# Substitutions in a nanobody designed against QueE

Target, QueE from Druskaviridae: MNDVSTQIPVAEQFYSVQGEGPYAGVPAVFLRLAGCNLTCGWDDELNEYEPGDEPMDDATWVCDTIDVWRQPEFTESPAEILDTWEDEGWWDKMTPDGAHLILTGGEPLLEARQEQIVALVAEMLRRRKRGKPFIEVETNGTQVPNEQLRPYINLYNVSLKLSNSGMDEDRRLVDDALDFHANNPTSKFKFVVSREEDVDEILDIVEEYEIPDDRISLMPAGQTREQVAETYPIVAELCKDRVWDFTPRLQVTTWNQATGV

Starting nanobody, numbered sequentially along the chain: QWQLVESGGGLVQAGGSLRLSCTASGFTASSFKVGWYRQTAGNEREWVAFINKRSFEEYADSVKGRFTISRDNAKNTVYLQMNSLKPEDTAVYYCATNLPRRGRTKIYWGQGTPVTVSS

All structures and binding outcomes described here are computed, not measured.

## Design 1: A96V

A96V, in CDR3, is predicted to improve binding. The starting nanobody cannot be placed reliably on QueE, whereas the variant docks with V96 against target F74, plausibly aided by the added nonpolar surface. It becomes the reference, the running best on which new designs are built.

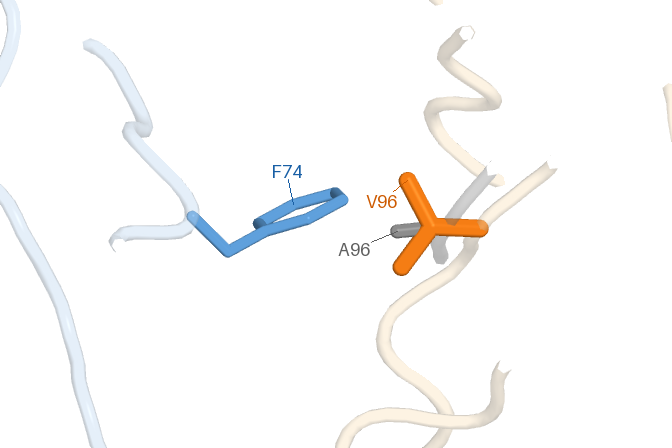
A96V beside target F74, with the old side chain in gray, the new in orange and the target in blue. Only one of the repeated predictions is pictured each time, with dashes for its possible hydrogen bonds; some don't hold up in repeat predictions, and the text doesn't count them.

## Design 2: N98A/I107V

The CDR3 pair N98A/I107V is expected to reduce affinity sharply. In the reference, both residues rest on target F74, and N98 hydrogen-bonds to target E76. Shortening them leaves no credible binding mode, although neither can be blamed individually. The reference stands.

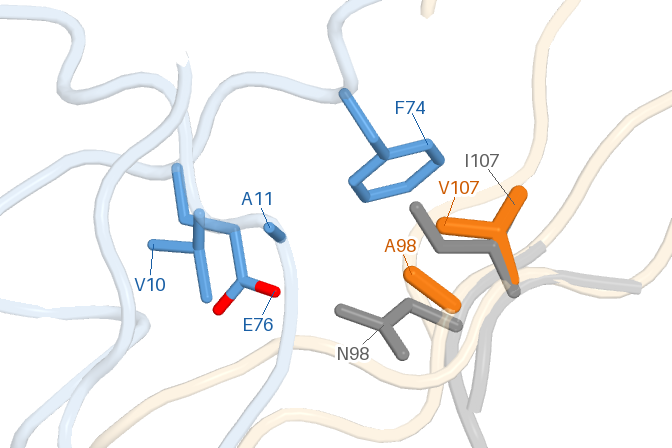
N98A/I107V overlaid on the reference pose, near target F74 and E76.

## Design 3: P100Y

With P100Y in CDR3, the nanobody is predicted to bind much worse. The proline lies against target E88, but the tyrosine variant has no reliable placement and is dropped. In this background, the loop may depend on proline's rigidity or lack room for the larger ring.

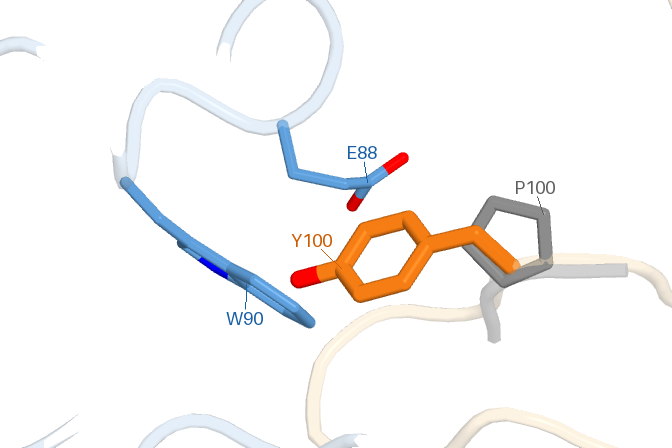
P100Y overlaid on the reference pose, near target E88 and W90.

## Design 4: F56D/V96A

F56D/V96A outperforms the reference in silico and replaces it. In CDR2, F56 only grazes target V4, and D56 has no persistent partner. The restored A96 keeps little contact with target F74, which framework Y37 now engages. Because the design differs from the start only by F56D, aspartate accounts for its advantage over that sequence, perhaps by suiting an exposed position better than phenylalanine.

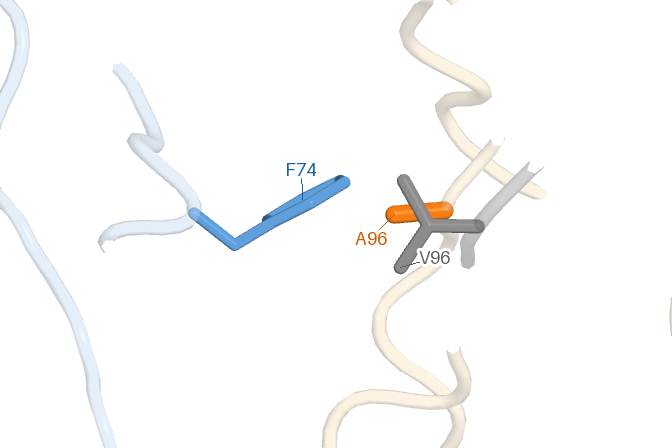
V96A beside target F74.

## Design 5: P100Y/R102G

P100Y/R102G, in CDR3, is predicted to impair binding and is not retained. Y100 keeps proline's contact with target E88 and adds target W90, while G102 brushes target G260 where arginine had no stable partner. Binder T105 stops packing against target Q13, suggesting that the new contacts cost the loop some of its fit.

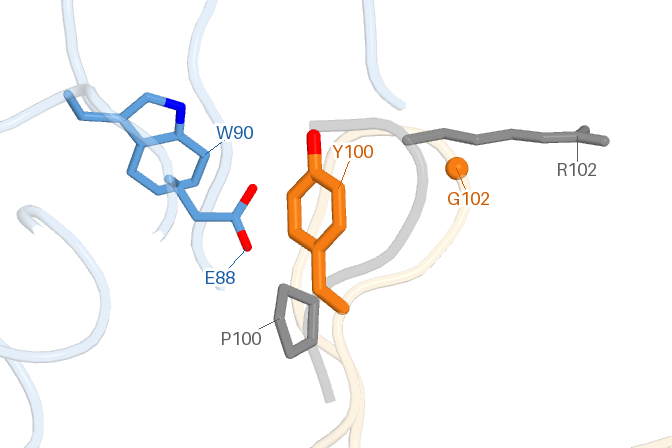
P100Y/R102G with target E88 and W90.

## Design 6: T105L

T105L leaves predicted binding essentially unchanged, so the reference stays. This CDR3 position keeps its backbone pairing with target Q13, but trades threonine's additional hydrogen bond and packing there for contact with target E88 and W90. Binder K33 also releases target Q7, and binder P100 leaves target E88. Gains and losses apparently cancel.

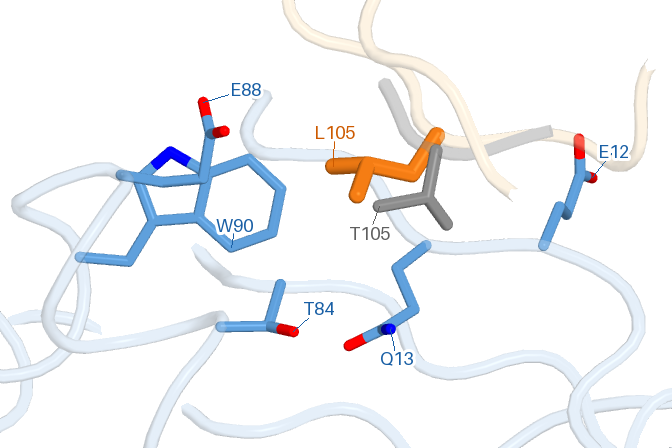
T105L with target Q13, E88 and W90.

## Design 7: N98A

On its own, N98A underperforms in silico and is set aside. Alanine still touches target F74 but cannot supply asparagine's hydrogen bond to target E76, a likely cost in this background. The nanobody shifts, bringing its G103 and R104 to target Q13 and E12, respectively, while its K53 loses a salt bridge to target D87.

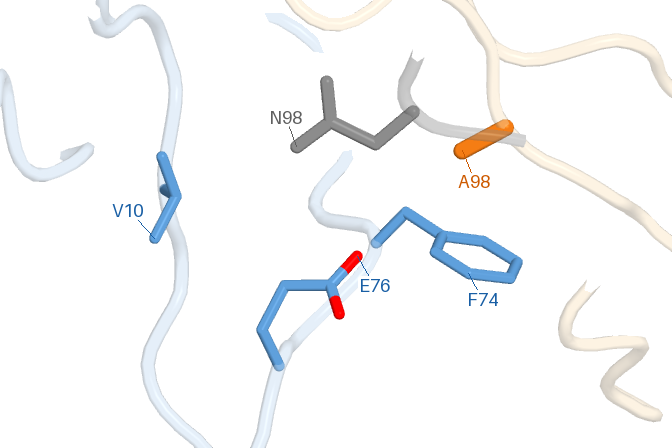
N98A with target V10, F74 and E76.

## Design 8: N98A/P100Y/T105L

The combination N98A/P100Y/T105L is expected to enhance affinity and becomes the reference. The pose changes, with A98 remaining on target F74. Position 100 leaves target E88, and its tyrosine lies across target V10, E12 and Q13 and hydrogen-bonds to target E76. Position 105 moves its backbone pairing from target Q13 to A11, and binder G103 pairs with Q13 instead.

None of these substitutions helps alone in the backgrounds tried, so they appear to cooperate. Alanine may make room for tyrosine, which takes over the hydrogen bond that asparagine provided.

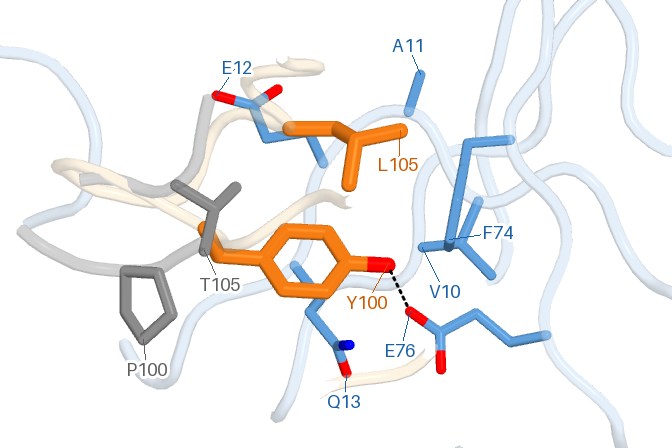
T105L and P100Y near target V10, A11, E12, Q13 and E76, with the previous binder overlaid on the new pose.

## Design 9: R54K/Y100G

R54K/Y100G is predicted to bind worse and is discarded. In CDR2, lysine preserves the salt bridge to target D83 without arginine's close approach to the positive target R127. G100, however, holds none of tyrosine's contacts, and the pose shifts, moving binder G103 from target Q13 to Y15. Loss of the ring is the likelier cause, though it is not isolated.

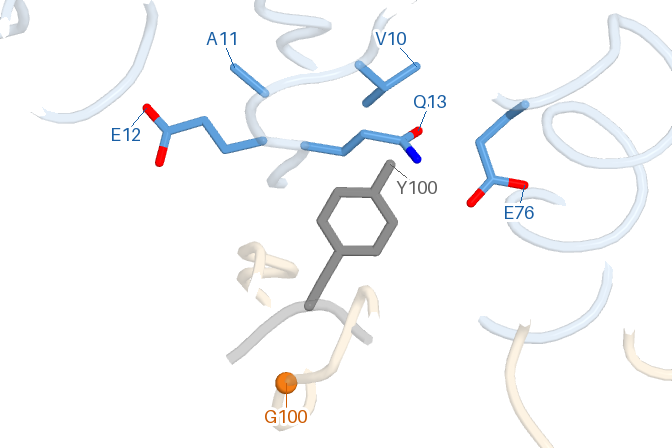
Y100G with target V10, E12, Q13 and E76.

## Design 10: R54S/E58S

Expected affinity is about the same with the CDR2 pair R54S/E58S, which is not carried forward. S54 gives up both the attraction to target D83 and the repulsion from target R127, effects that may offset each other. Position 58 exchanges packing on target S5 for a glancing contact with target Q7.

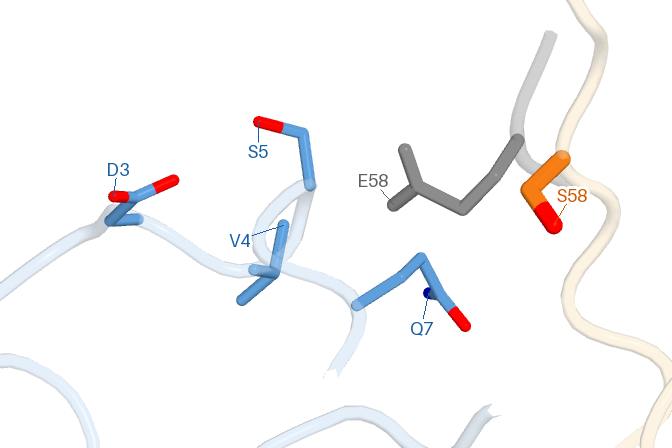
E58S with target S5 and Q7.

## Design 11: E58T/R102G

E58T/R102G is predicted to bind better and is adopted as the reference. Position 58 moves from target S5 to V4, a nonpolar partner suited to threonine's methyl group. Binder D56 also reaches target V4, and binder Y100 gains a hydrogen bond to the backbone of target V10. Position 102 only skims target T259 and G260 before and after, but glycine could help the loop turn, so the credit remains unassigned.

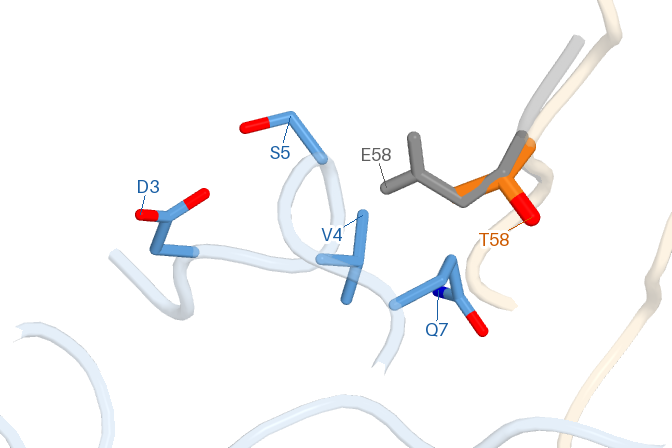
E58T with target V4 and S5.

## Design 12: K33F/L105W

K33F/L105W is predicted to impair binding severely and is rejected. In the reference, CDR1 residue K33 forms a salt bridge with target E80 and hydrogen-bonds to target Q7 and the T75 backbone, none of which a phenyl ring can do. Tryptophan may also crowd the site where L105 meets target A11 and P72. No dependable complex emerges.

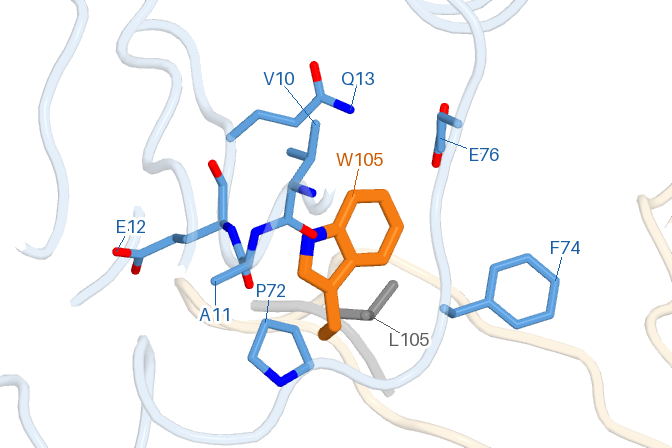
L105W overlaid on the reference pose, near target A11 and P72.

## Design 13: K33Y/N52H/R104I

K33Y/N52H/R104I greatly underperforms in silico, leaving the reference in place. The substitutions span all three CDRs, removing the charges that link K33 to target E80 and R104 to target E12, and replacing N52, a hydrogen-bond partner of E80. The variant cannot be docked with confidence, possibly because it no longer complements these acidic residues.

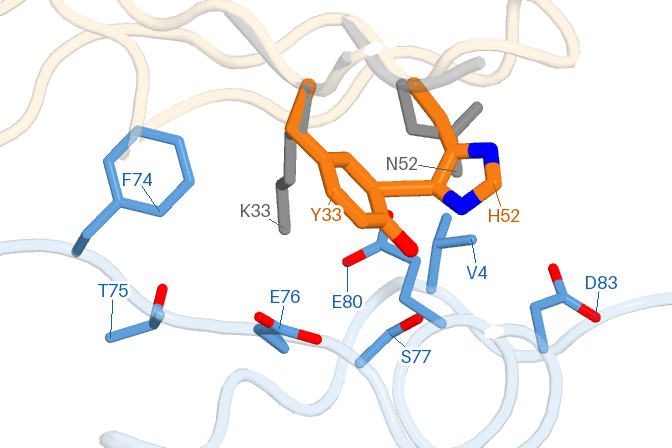
K33Y and N52H overlaid on the reference pose, near target F74, T75 and E80.

## Design 14: N52S/Y100N

N52S/Y100N is expected to reduce affinity substantially and is not kept. The shorter S52 touches target E80 without hydrogen-bonding to it. N100 makes hydrogen bonds to target V10 and Q13 but lacks tyrosine's packing on target E12 and Q13. Framework Y37 and R45 lose interactions with target E73, and a new salt bridge from binder R101 to target E88 apparently fails to compensate.

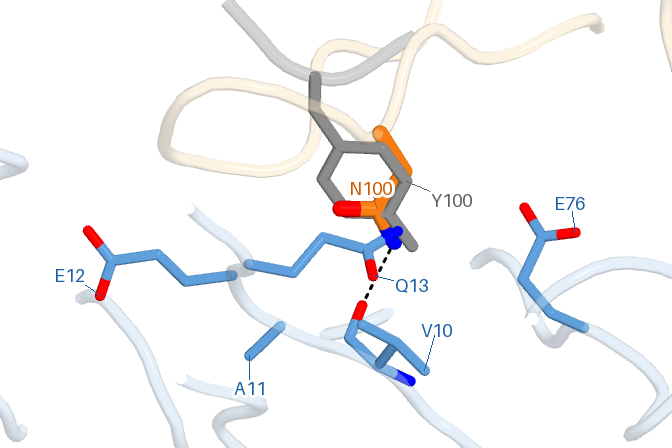
Y100N with target V10, E12 and Q13.

## Design 15: D56E/L105F

With D56E/L105F, predicted binding is far worse, and the reference holds. E56 loses aspartate's contact with target V4, and F105 pairs with target Q13 instead of A11. In the altered pose, binder Y100 meets target E88 and W90, and binder R45 loses its salt bridge to target E73. The ring at 105 may fit leucine's site poorly, although D56E could contribute.

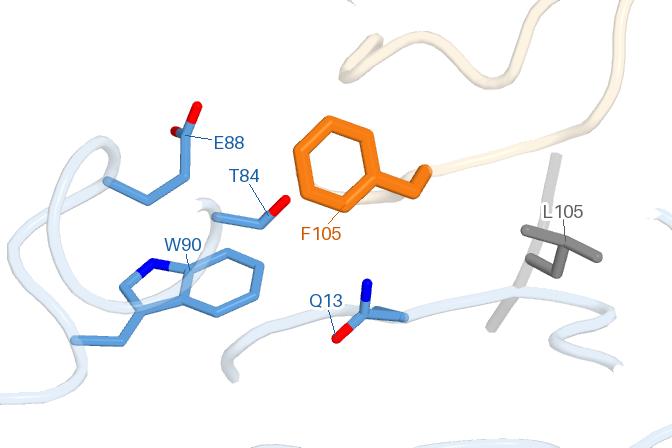
L105F near target Q13, E88 and W90, with the previous binder overlaid on the new pose.

## Design 16: L105R

The single substitution L105R underperforms by a wide margin in silico and is dropped. Arginine gains a salt bridge to target E76 and hydrogen bonds to the backbones of target V10 and F74. It forfeits leucine's backbone pairing with target A11, however, and binder R45, D56 and Y100 each lose an interaction. The new polar contacts seem to come at the expense of the wider interface.

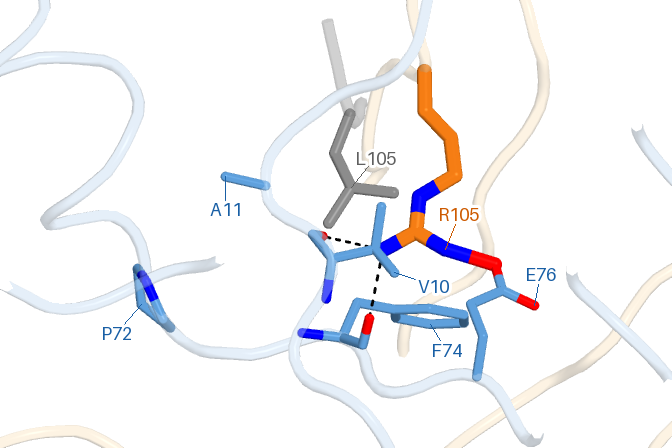
L105R with target V10, A11, F74 and E76.

## Final design: F56D/E58T/N98A/P100Y/R102G/T105L

Design 11 is the best overall. It is predicted to bind far better than the start, with moderate confidence in the modelled interface.

Final sequence: QWQLVESGGGLVQAGGSLRLSCTASGFTASSFKVGWYRQTAGNEREWVAFINKRSDETYADSVKGRFTISRDNAKNTVYLQMNSLKPEDTAVYYCATALYRGGRLKIYWGQGTPVTVSS

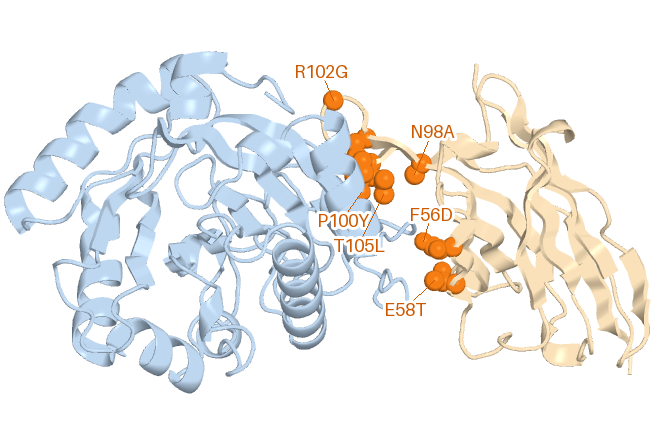
The final complex, with QueE in pale blue, the nanobody in pale orange and side chains that differ from the start as orange spheres.

The predictions favor a binder that surrounds target F74 with nonpolar side chains, here F50, A96, A98 and I107. They also favor positive residues opposite the target's acids: binder K33, R45, K53 and R104 meet target E80, E73, D87 and E12, respectively, with binder N52 donating a further hydrogen bond to E80. Along target V10 to Q13, the preferred CDR3 combines a small A98, an aromatic Y100 and an aliphatic L105, with backbone pairing through G103 and L105. At the edge, the binder's short, polar D56 and T58 cover target V4.

In this arrangement, the predictions disfavor shrinking binder Y100 or placing arginine at 105. Aromatic residues at binder positions 33 and 105 and replacements of N52 also look unfavorable, though these occur only alongside other substitutions. Positions 98, 100 and 105 are best chosen together, since their predicted benefit appears only in combination.